# Fitting a minibinder to a cyanobacterial glyoxalase-like protein

The target is a glyoxalase-like domain-containing protein from Synechococcales: MNPLQISLVLAAHNPKALSHFYAALFNATICAGKADHHKILDLGNGLRLEIYRPSQHRPFPVAGRALSVCLKRPAHPTPLVELEHHVSHALSLGGSVVEPARLEPFGAECWMNDPEGNAFLLLIPIARSEGSA

The starting design is a 63-residue minibinder: MPEIVAVMLREKDAKGVSGDNTVPLPLTVDGEERTVRVPFVRHGDWLRVDLDDIQRAVRAQDQ

The predicted pose of the binder on its target:
């Protein structure tokens, strides 16, 4: 039995540029052989992110149904410091910050926009570098 | 180690949220559009749906 192929779908004005943003930021592979108006990123484990340019047959979704993704990086003992490197990387690729980075009990996080204004979350879990006695 | 681990849905925009902490998620399976009910965890004003839970829900629906 073949594994199921599950695709999460994101509409974009420029799928080529947007797929490059996410591929560079998340170290994801862009699948070969797809048109400039329809790019696919391999997320592993049979999961894919399809980024497509809307048309009459497949219009932009209704407001509030845009896909947002969560990128989780390896845990770090100083997760805000580590998060800043990833925020800087996303900024250099054309992203922007939605809310200031914050520290939570589980780690550090920052809500960002991709270059087309879709929200996504950067998350660095806190690593326990030492246990309490 | 996976880089993308979840999809996030803004709670105020989510439709069909159920009291068993599930929500309908549109996706495609083998090229066909579907809506699959998936479990979530609240994360501030957002609902977090882990990718592993999406896989499990799709397999359960695909009996």
């Amino acid at each position: 039995m073949n594994p199921l192929q599950i695709s999460l779908v994101l509409a974009a004005h420029n799928p080529k540029a947007l797929s490059h943003f996410y591929a560079a930021l998340f170290n994801a592979t862009i699948c070969a052989g797809k048109a400039d108006h329809h790019k696919i990123l391999d997320l592993g484990n049979g999961l894919r992110l399809e980024i497509y340019r809307p048309s009459q047959h497949r219009p932009f979704p209704v407001a509030g149904r845009a896909l947002s993704v969560c990128l989780k990086r390896p845990a770090h003992p100083t997760p805000l410091v580590e998060l800043e490197h990833h925020v800087s990387h996303a900024l250099s690729l054309g992203g922007s910050v939605v809310e200031p980075a914050r520290l939570e009990p589980f780690g550090a996080e920052c809500w960002m926009n991709d270059p087309e204004g879709n929200a996504f979350l950067l998350l660095i879990p806190i690593a326990r570098s030492e246990g309490s006695a | 180690m996976p880089e993308i681990v979840a999809v996030m849905l803004r709670e105020k925009d989510a439709k069909g949220v159920s009291g068993d902490n599930t929500v309908p998620l549109p996706l495609t399976v083998d090229g066909e559009e579907r809506t699959v009910r998936v479990p979530f965890v609240r994360h501030g004003d957002w609902l977090r749906v882990d990718l592993d839970d999406i896989q499990r829900a799709v397999r359960a629906q695909d009996q």

The site is built on strand pairing. The binder's first strand makes backbone hydrogen bonds with target Ser68, Cys70 and Lys72, while its second strand and the following loop pair with target Ser7 and Gln5. The binder's helix lies against target Ile6, Leu43 and Leu47, and binder His43 and Trp46 reach a patch that includes target Phe106, Glu109 and Trp111.

All structures and binding effects here are model predictions, so experiments could tell a different story. Each mutant is compared with the parent sequence, meaning the best design up to that point.

## The first strand

What does I4L, which only moves a side-chain branch, do to this strand? It is predicted to impair binding. Binder Ile4 nestles against target Phe26, Leu43 and Val69, whereas leucine merely grazes target Cys70. Peripheral contacts come and go, but the lost hold on that hydrophobic cluster is the likely cost. Isoleucine stays.

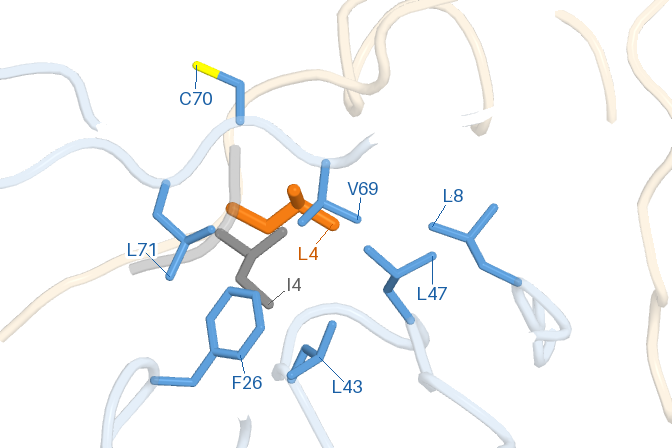
I4L, with the old side chain in gray, the new one in orange, and target residues including Phe26, Leu43 and Val69 in blue. In every panel, a dashed line is a polar contact in that particular model; the text goes by what most predictions agree on, which may be fewer bonds.

How does the binder respond when E3Q removes the charge next door? The substitution is expected to hurt. Binder Glu3 touches target Phe26, Leu71 and Arg73, forming a salt bridge with that arginine and a backbone hydrogen bond with target Lys72. Glutamine keeps only the Phe26 contact, and binder Val5 loses its backbone bond to target Cys70, suggesting that this end of the strand loosens.

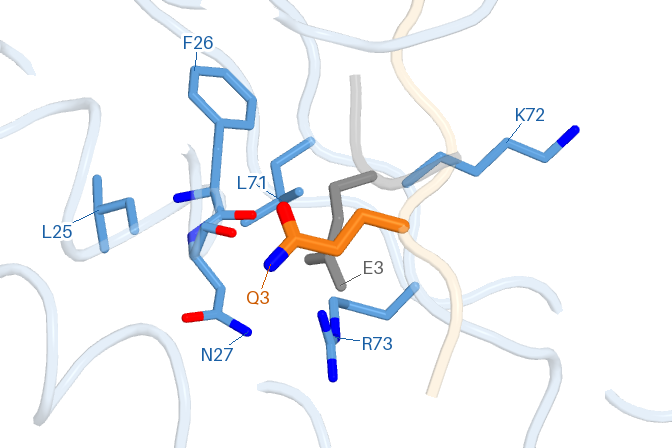
E3Q beside target Phe26, Leu71, Lys72 and Arg73.

What happens when V7W puts a large ring farther along? The predicted effect is deleterious. Tryptophan meets the same target residues as valine, Leu8 and Leu67. Despite some new contacts nearby, binder Glu3 loses its salt bridge and binder Val5 its backbone bond to target Cys70, so the bulk may disturb the strand pairing.

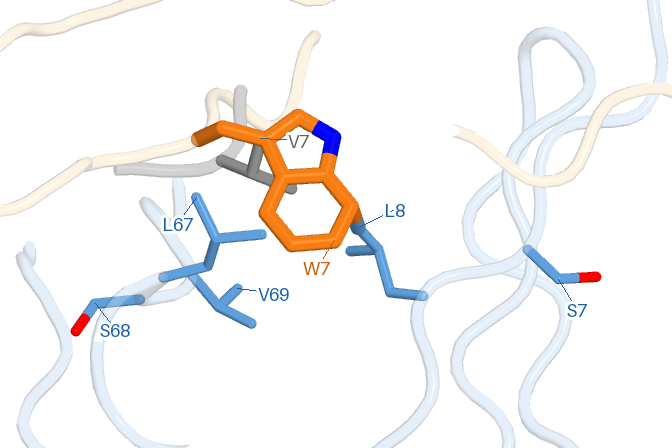
V7W with target Leu8, Leu67 and Val69.

## The loop and helix around the strands

Does it matter if D13N turns a loop carboxylate into an amide? Yes, modelled binding gets worse. Binder Asp13 rests against target Gly64, while asparagine finds no lasting partner. Binder Ile4, His43 and Trp46 also lose touch with target Leu43, Leu121 and Ala119, respectively. The contacts do not explain why so small a change reaches so far.

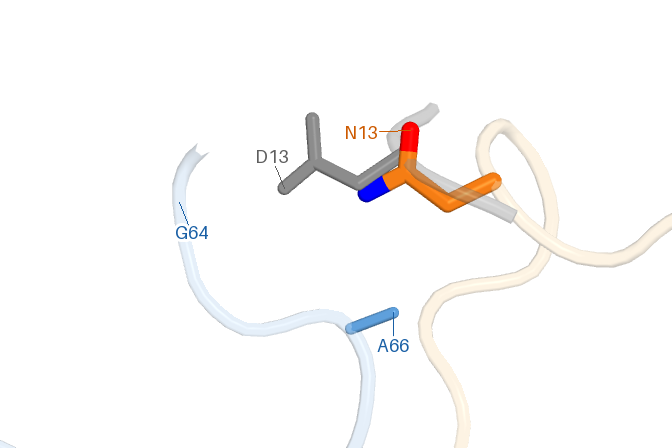
D13N near target Gly64 and Ala66.

How does Q55L, a hydrophobic substitution on the helix, fare? It is expected to hurt binding. Binder Gln55 lies against target Asn45 and hydrogen-bonds to its backbone, but leucine only brushes that residue and target Ile6. A longer, polar-tipped side chain may suit the exposed backbone of this target loop better. The starting design remains the parent sequence.

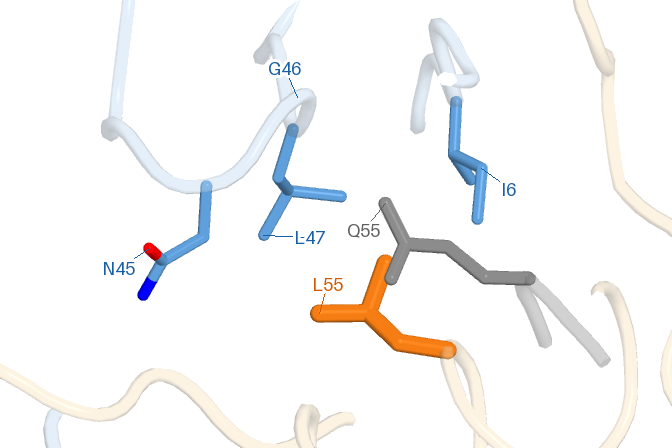
Q55L among target Ile6, Asn45 and Leu47.

## The N-terminus and the strand beyond it

What comes of replacing the proline near the binder's N-terminus through P2F? This is predicted to improve binding, and the mutant becomes the parent sequence. Proline hardly reaches target Lys72. Phenylalanine settles among target Leu25, Phe26, Leu71, Lys72, Arg73, His86 and Leu122, and makes backbone hydrogen bonds with target Leu25 and Asn27.

Filling this largely hydrophobic pocket probably explains the gain, which comes even though binder Glu3 gives up its salt bridge to target Arg73.

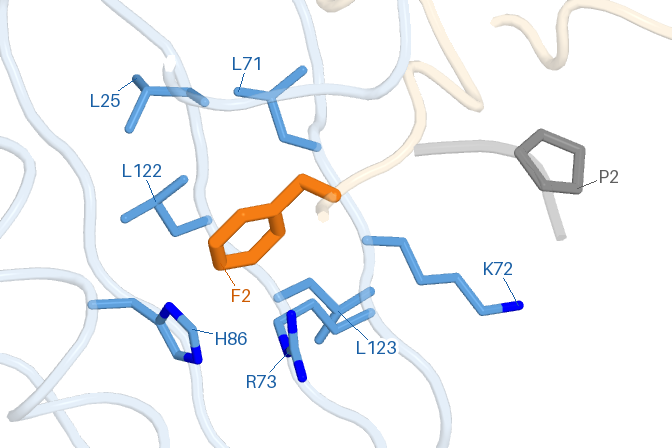
P2F with target Leu25, Leu71, His86 and Leu122, the old binder overlaid on the new pose.

What does A6L do in the middle of the paired strand? It is predicted to be strongly deleterious. Leucine keeps alanine's backbone bond to target Cys70 and also presses against that residue. Meanwhile, binder His43 loses its hydrogen bond to target Glu109 and its contact with target Leu121, and binder Phe2 no longer nestles against target Leu25. The larger side chain may wedge neighboring surfaces apart.

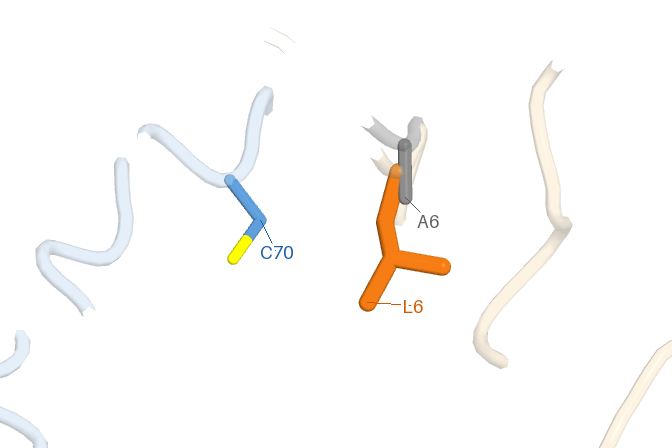
A6L opposite target Cys70.

## Charge across the interface

How does a positive charge on the helix, Q55R, affect the design? The prediction is neutral, so glutamine stays. In this parent sequence, binder Gln55 touches target Ile6 and Leu47 and bonds to the backbone of target Asn45. Arginine lies along Asn45 and Leu47 and bonds to the backbones of target Gly44 and Asn45, but leaves Ile6, apparently an even trade.

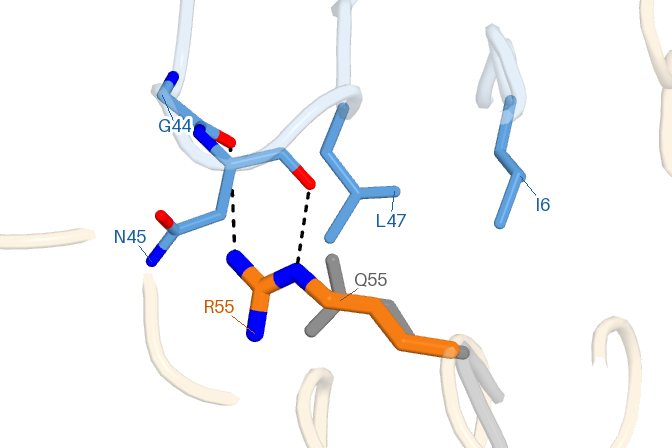
Q55R with target Ile6, Gly44, Asn45 and Leu47.

What if V5E places an acid beside target Lys72? Binding is predicted to suffer. Glutamate forms a salt bridge with the lysine and keeps the backbone bond to target Cys70, but loses valine's snug fit against that cysteine. Valine's branched shape also favors strands, and the new charge pair may not repay those losses.

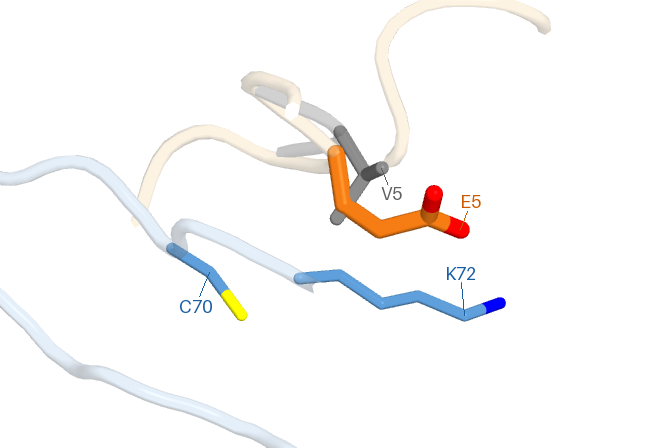
V5E next to target Cys70 and Lys72.

How does the N-terminal pocket respond to F2K? The substitution is expected to hurt badly. Lysine holds none of phenylalanine's contacts, and the binder shifts: its Ile4 leaves target Phe26 and takes over the backbone pairing with target Lys72 from binder Glu3. This suggests that the ring helps set the strand's register.

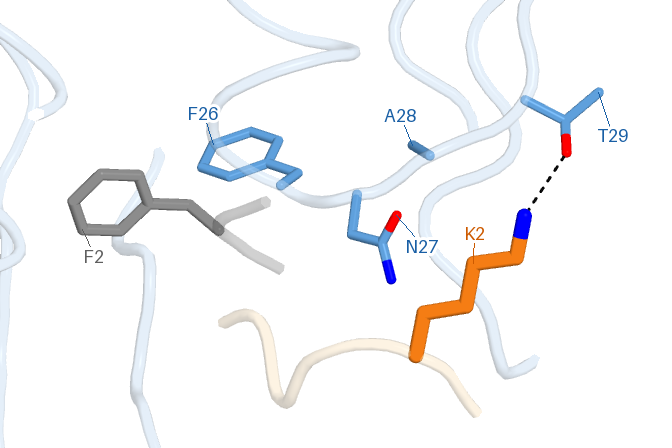
F2K near target Phe26, Asn27 and Ala28, the old binder overlaid on the new pose.

## Hydrophobic side chains on the helix, N-terminus and strand

What is the effect of trimming the helix with I54V? Predicted binding is essentially unchanged, and isoleucine is kept. Binder Ile54 only skims target Ile6 and Leu8, and valine still skims Ile6, so there seems to be little contact to lose.

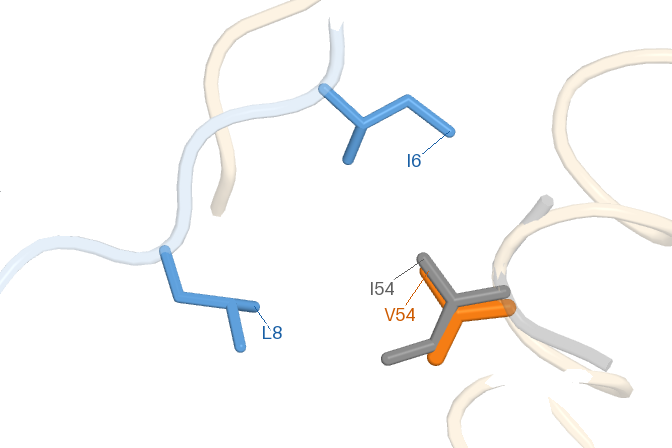
I54V facing target Ile6 and Leu8.

How does the larger ring of F2W compare? It is predicted to be neutral, leaving phenylalanine in place. Tryptophan touches the same pocket residues and extends to target Leu83 and Ile124, but lacks the backbone bonds to target Leu25 and Asn27. The added surface and the lost bonds may cancel.

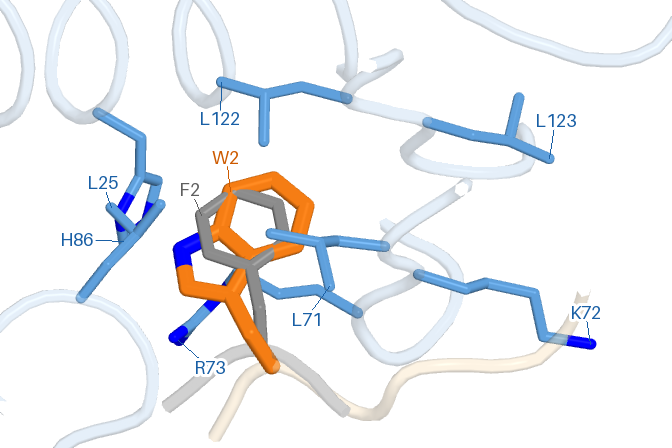
F2W among target Leu25, Leu71, His86 and Leu122.

What does I4L do now that the binder carries Phe2? This time it is predicted to be beneficial, and it joins the parent sequence. Leucine keeps isoleucine's contacts with target Phe26, Leu43, Val69 and Leu71. Nearby, binder Met1 gains contact with target Ala24 and Leu25, and binder Glu3 hydrogen-bonds to target Asn27.

Only P2F separates this mutant from the earlier I4L mutant. With the ring anchoring the strand, leucine can plausibly stay seated and let the N-terminus draw closer.

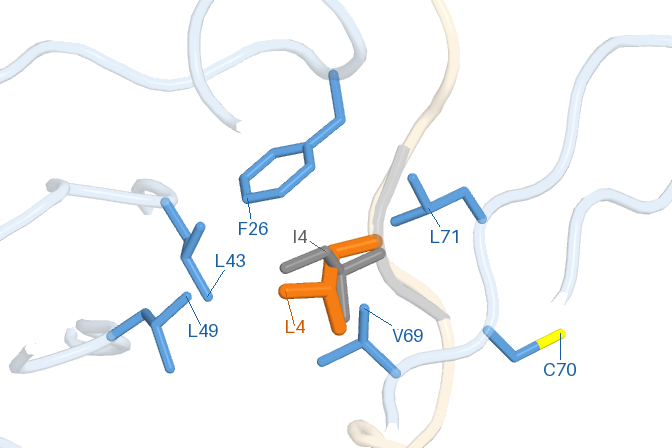
I4L with target Phe26, Leu43, Val69 and Leu71.

## Polar side chains on the loops and helix

Does shortening the binder's first residue with M1S make a difference? No appreciable effect on binding is expected, and methionine stays. Serine still touches target Phe26 and Asn27 but not Ala24 or Leu25, and binder Glu3 lets go of Asn27. These contacts therefore seem dispensable, and are unlikely to explain the I4L gain by themselves.

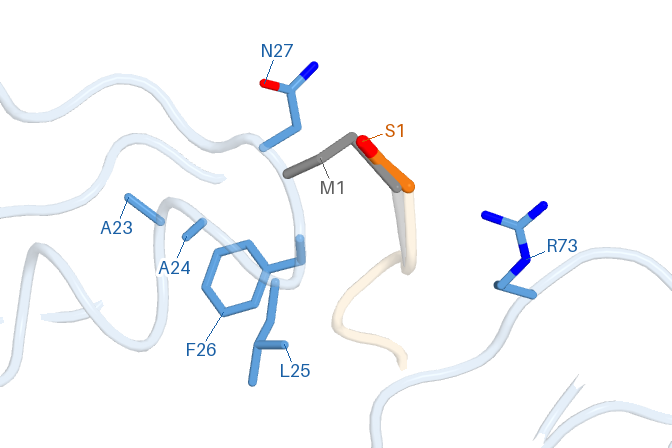
M1S alongside target Ala24, Leu25, Phe26 and Asn27.

What happens when F2E offers the pocket a negative charge? It is predicted to impair binding severely. Glutamate abandons phenylalanine's pocket and makes only glancing contact with target Asn45 and Pro74. The binder shifts, its Leu4 now pairing with target Lys72. Since both charges fare poorly, the pocket probably needs a large nonpolar occupant.

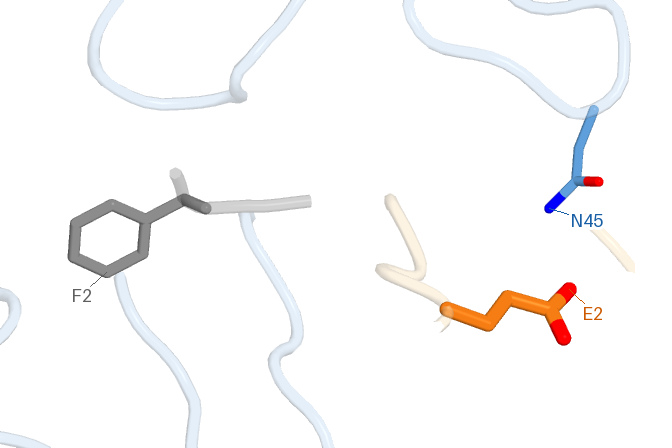
F2E near target Asn45, the old binder overlaid on the new pose.

How does D30N play out in the loop after the second strand? The modelled effect is neutral, and aspartate is retained. Asparagine preserves the hydrogen bonds to the backbone of target Gln5, so charge appears unnecessary here. It loses contact with target Leu4, which binder Val58 picks up.

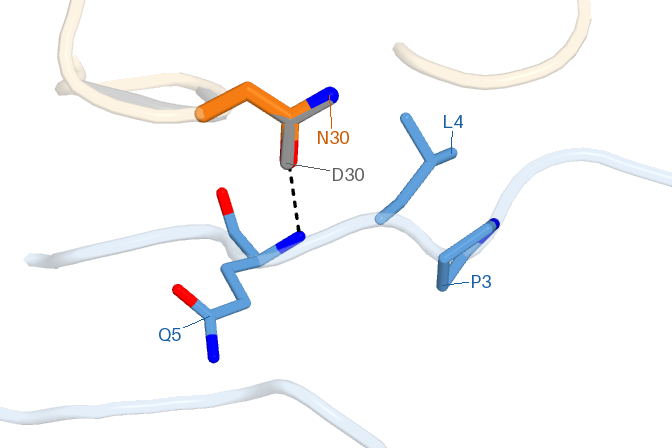
D30N beside target Pro3, Leu4 and Gln5.

Does Q55R behave differently with Leu4 in the binder? No, it is again predicted to be neutral and is not carried forward. Arginine rests against target Asn45 and Leu47, without glutamine's hydrogen bond to the Asn45 backbone or its contact with target Ile6. Steady contact with this loop may matter more than any particular bond.

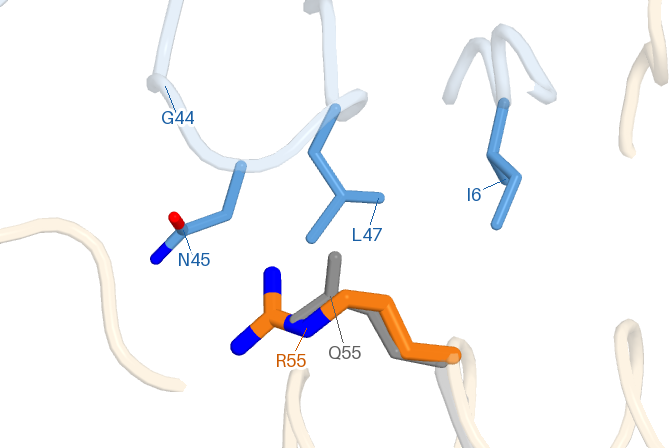
Q55R near target Ile6, Gly44, Asn45 and Leu47.

## What this target wants from a binder

The best design carries P2F and I4L, has a confidently modelled interface, and is predicted to bind far better than the start: MFELVAVMLREKDAKGVSGDNTVPLPLTVDGEERTVRVPFVRHGDWLRVDLDDIQRAVRAQDQ

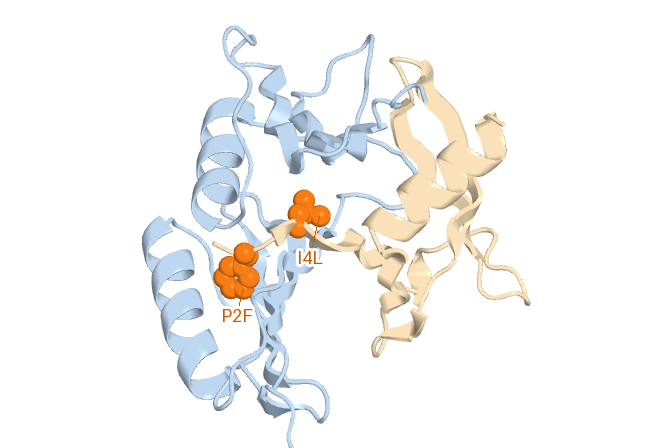
The whole complex, with the target in pale blue, the binder in pale orange, and the P2F and I4L side chains as orange spheres.

The predictions favor an aromatic anchor at binder position 2, in the pocket lined by target Leu25, Phe26, Leu71, His86 and Leu122. Phenylalanine and tryptophan serve about equally, proline does worse, and lysine or glutamate does far worse.

Along the binder strand that pairs with target Ser68 to Lys72, they favor glutamate over glutamine at 3, valine over glutamate at 5, and the small alanine and valine at 6 and 7. Added bulk is best avoided at those last two, especially 6. Position 4 takes a branched hydrophobic residue whose preferred shape depends on context: isoleucine with binder Pro2, leucine with binder Phe2.

Elsewhere on the binder, the predictions prefer aspartate to asparagine at 13 and a long polar side chain to leucine at 55, while positions 1, 30 and 54 tolerate the substitutions tried. Overall, they favor filling the hydrophobic pocket and preserving the strand's fit over adding charged contacts.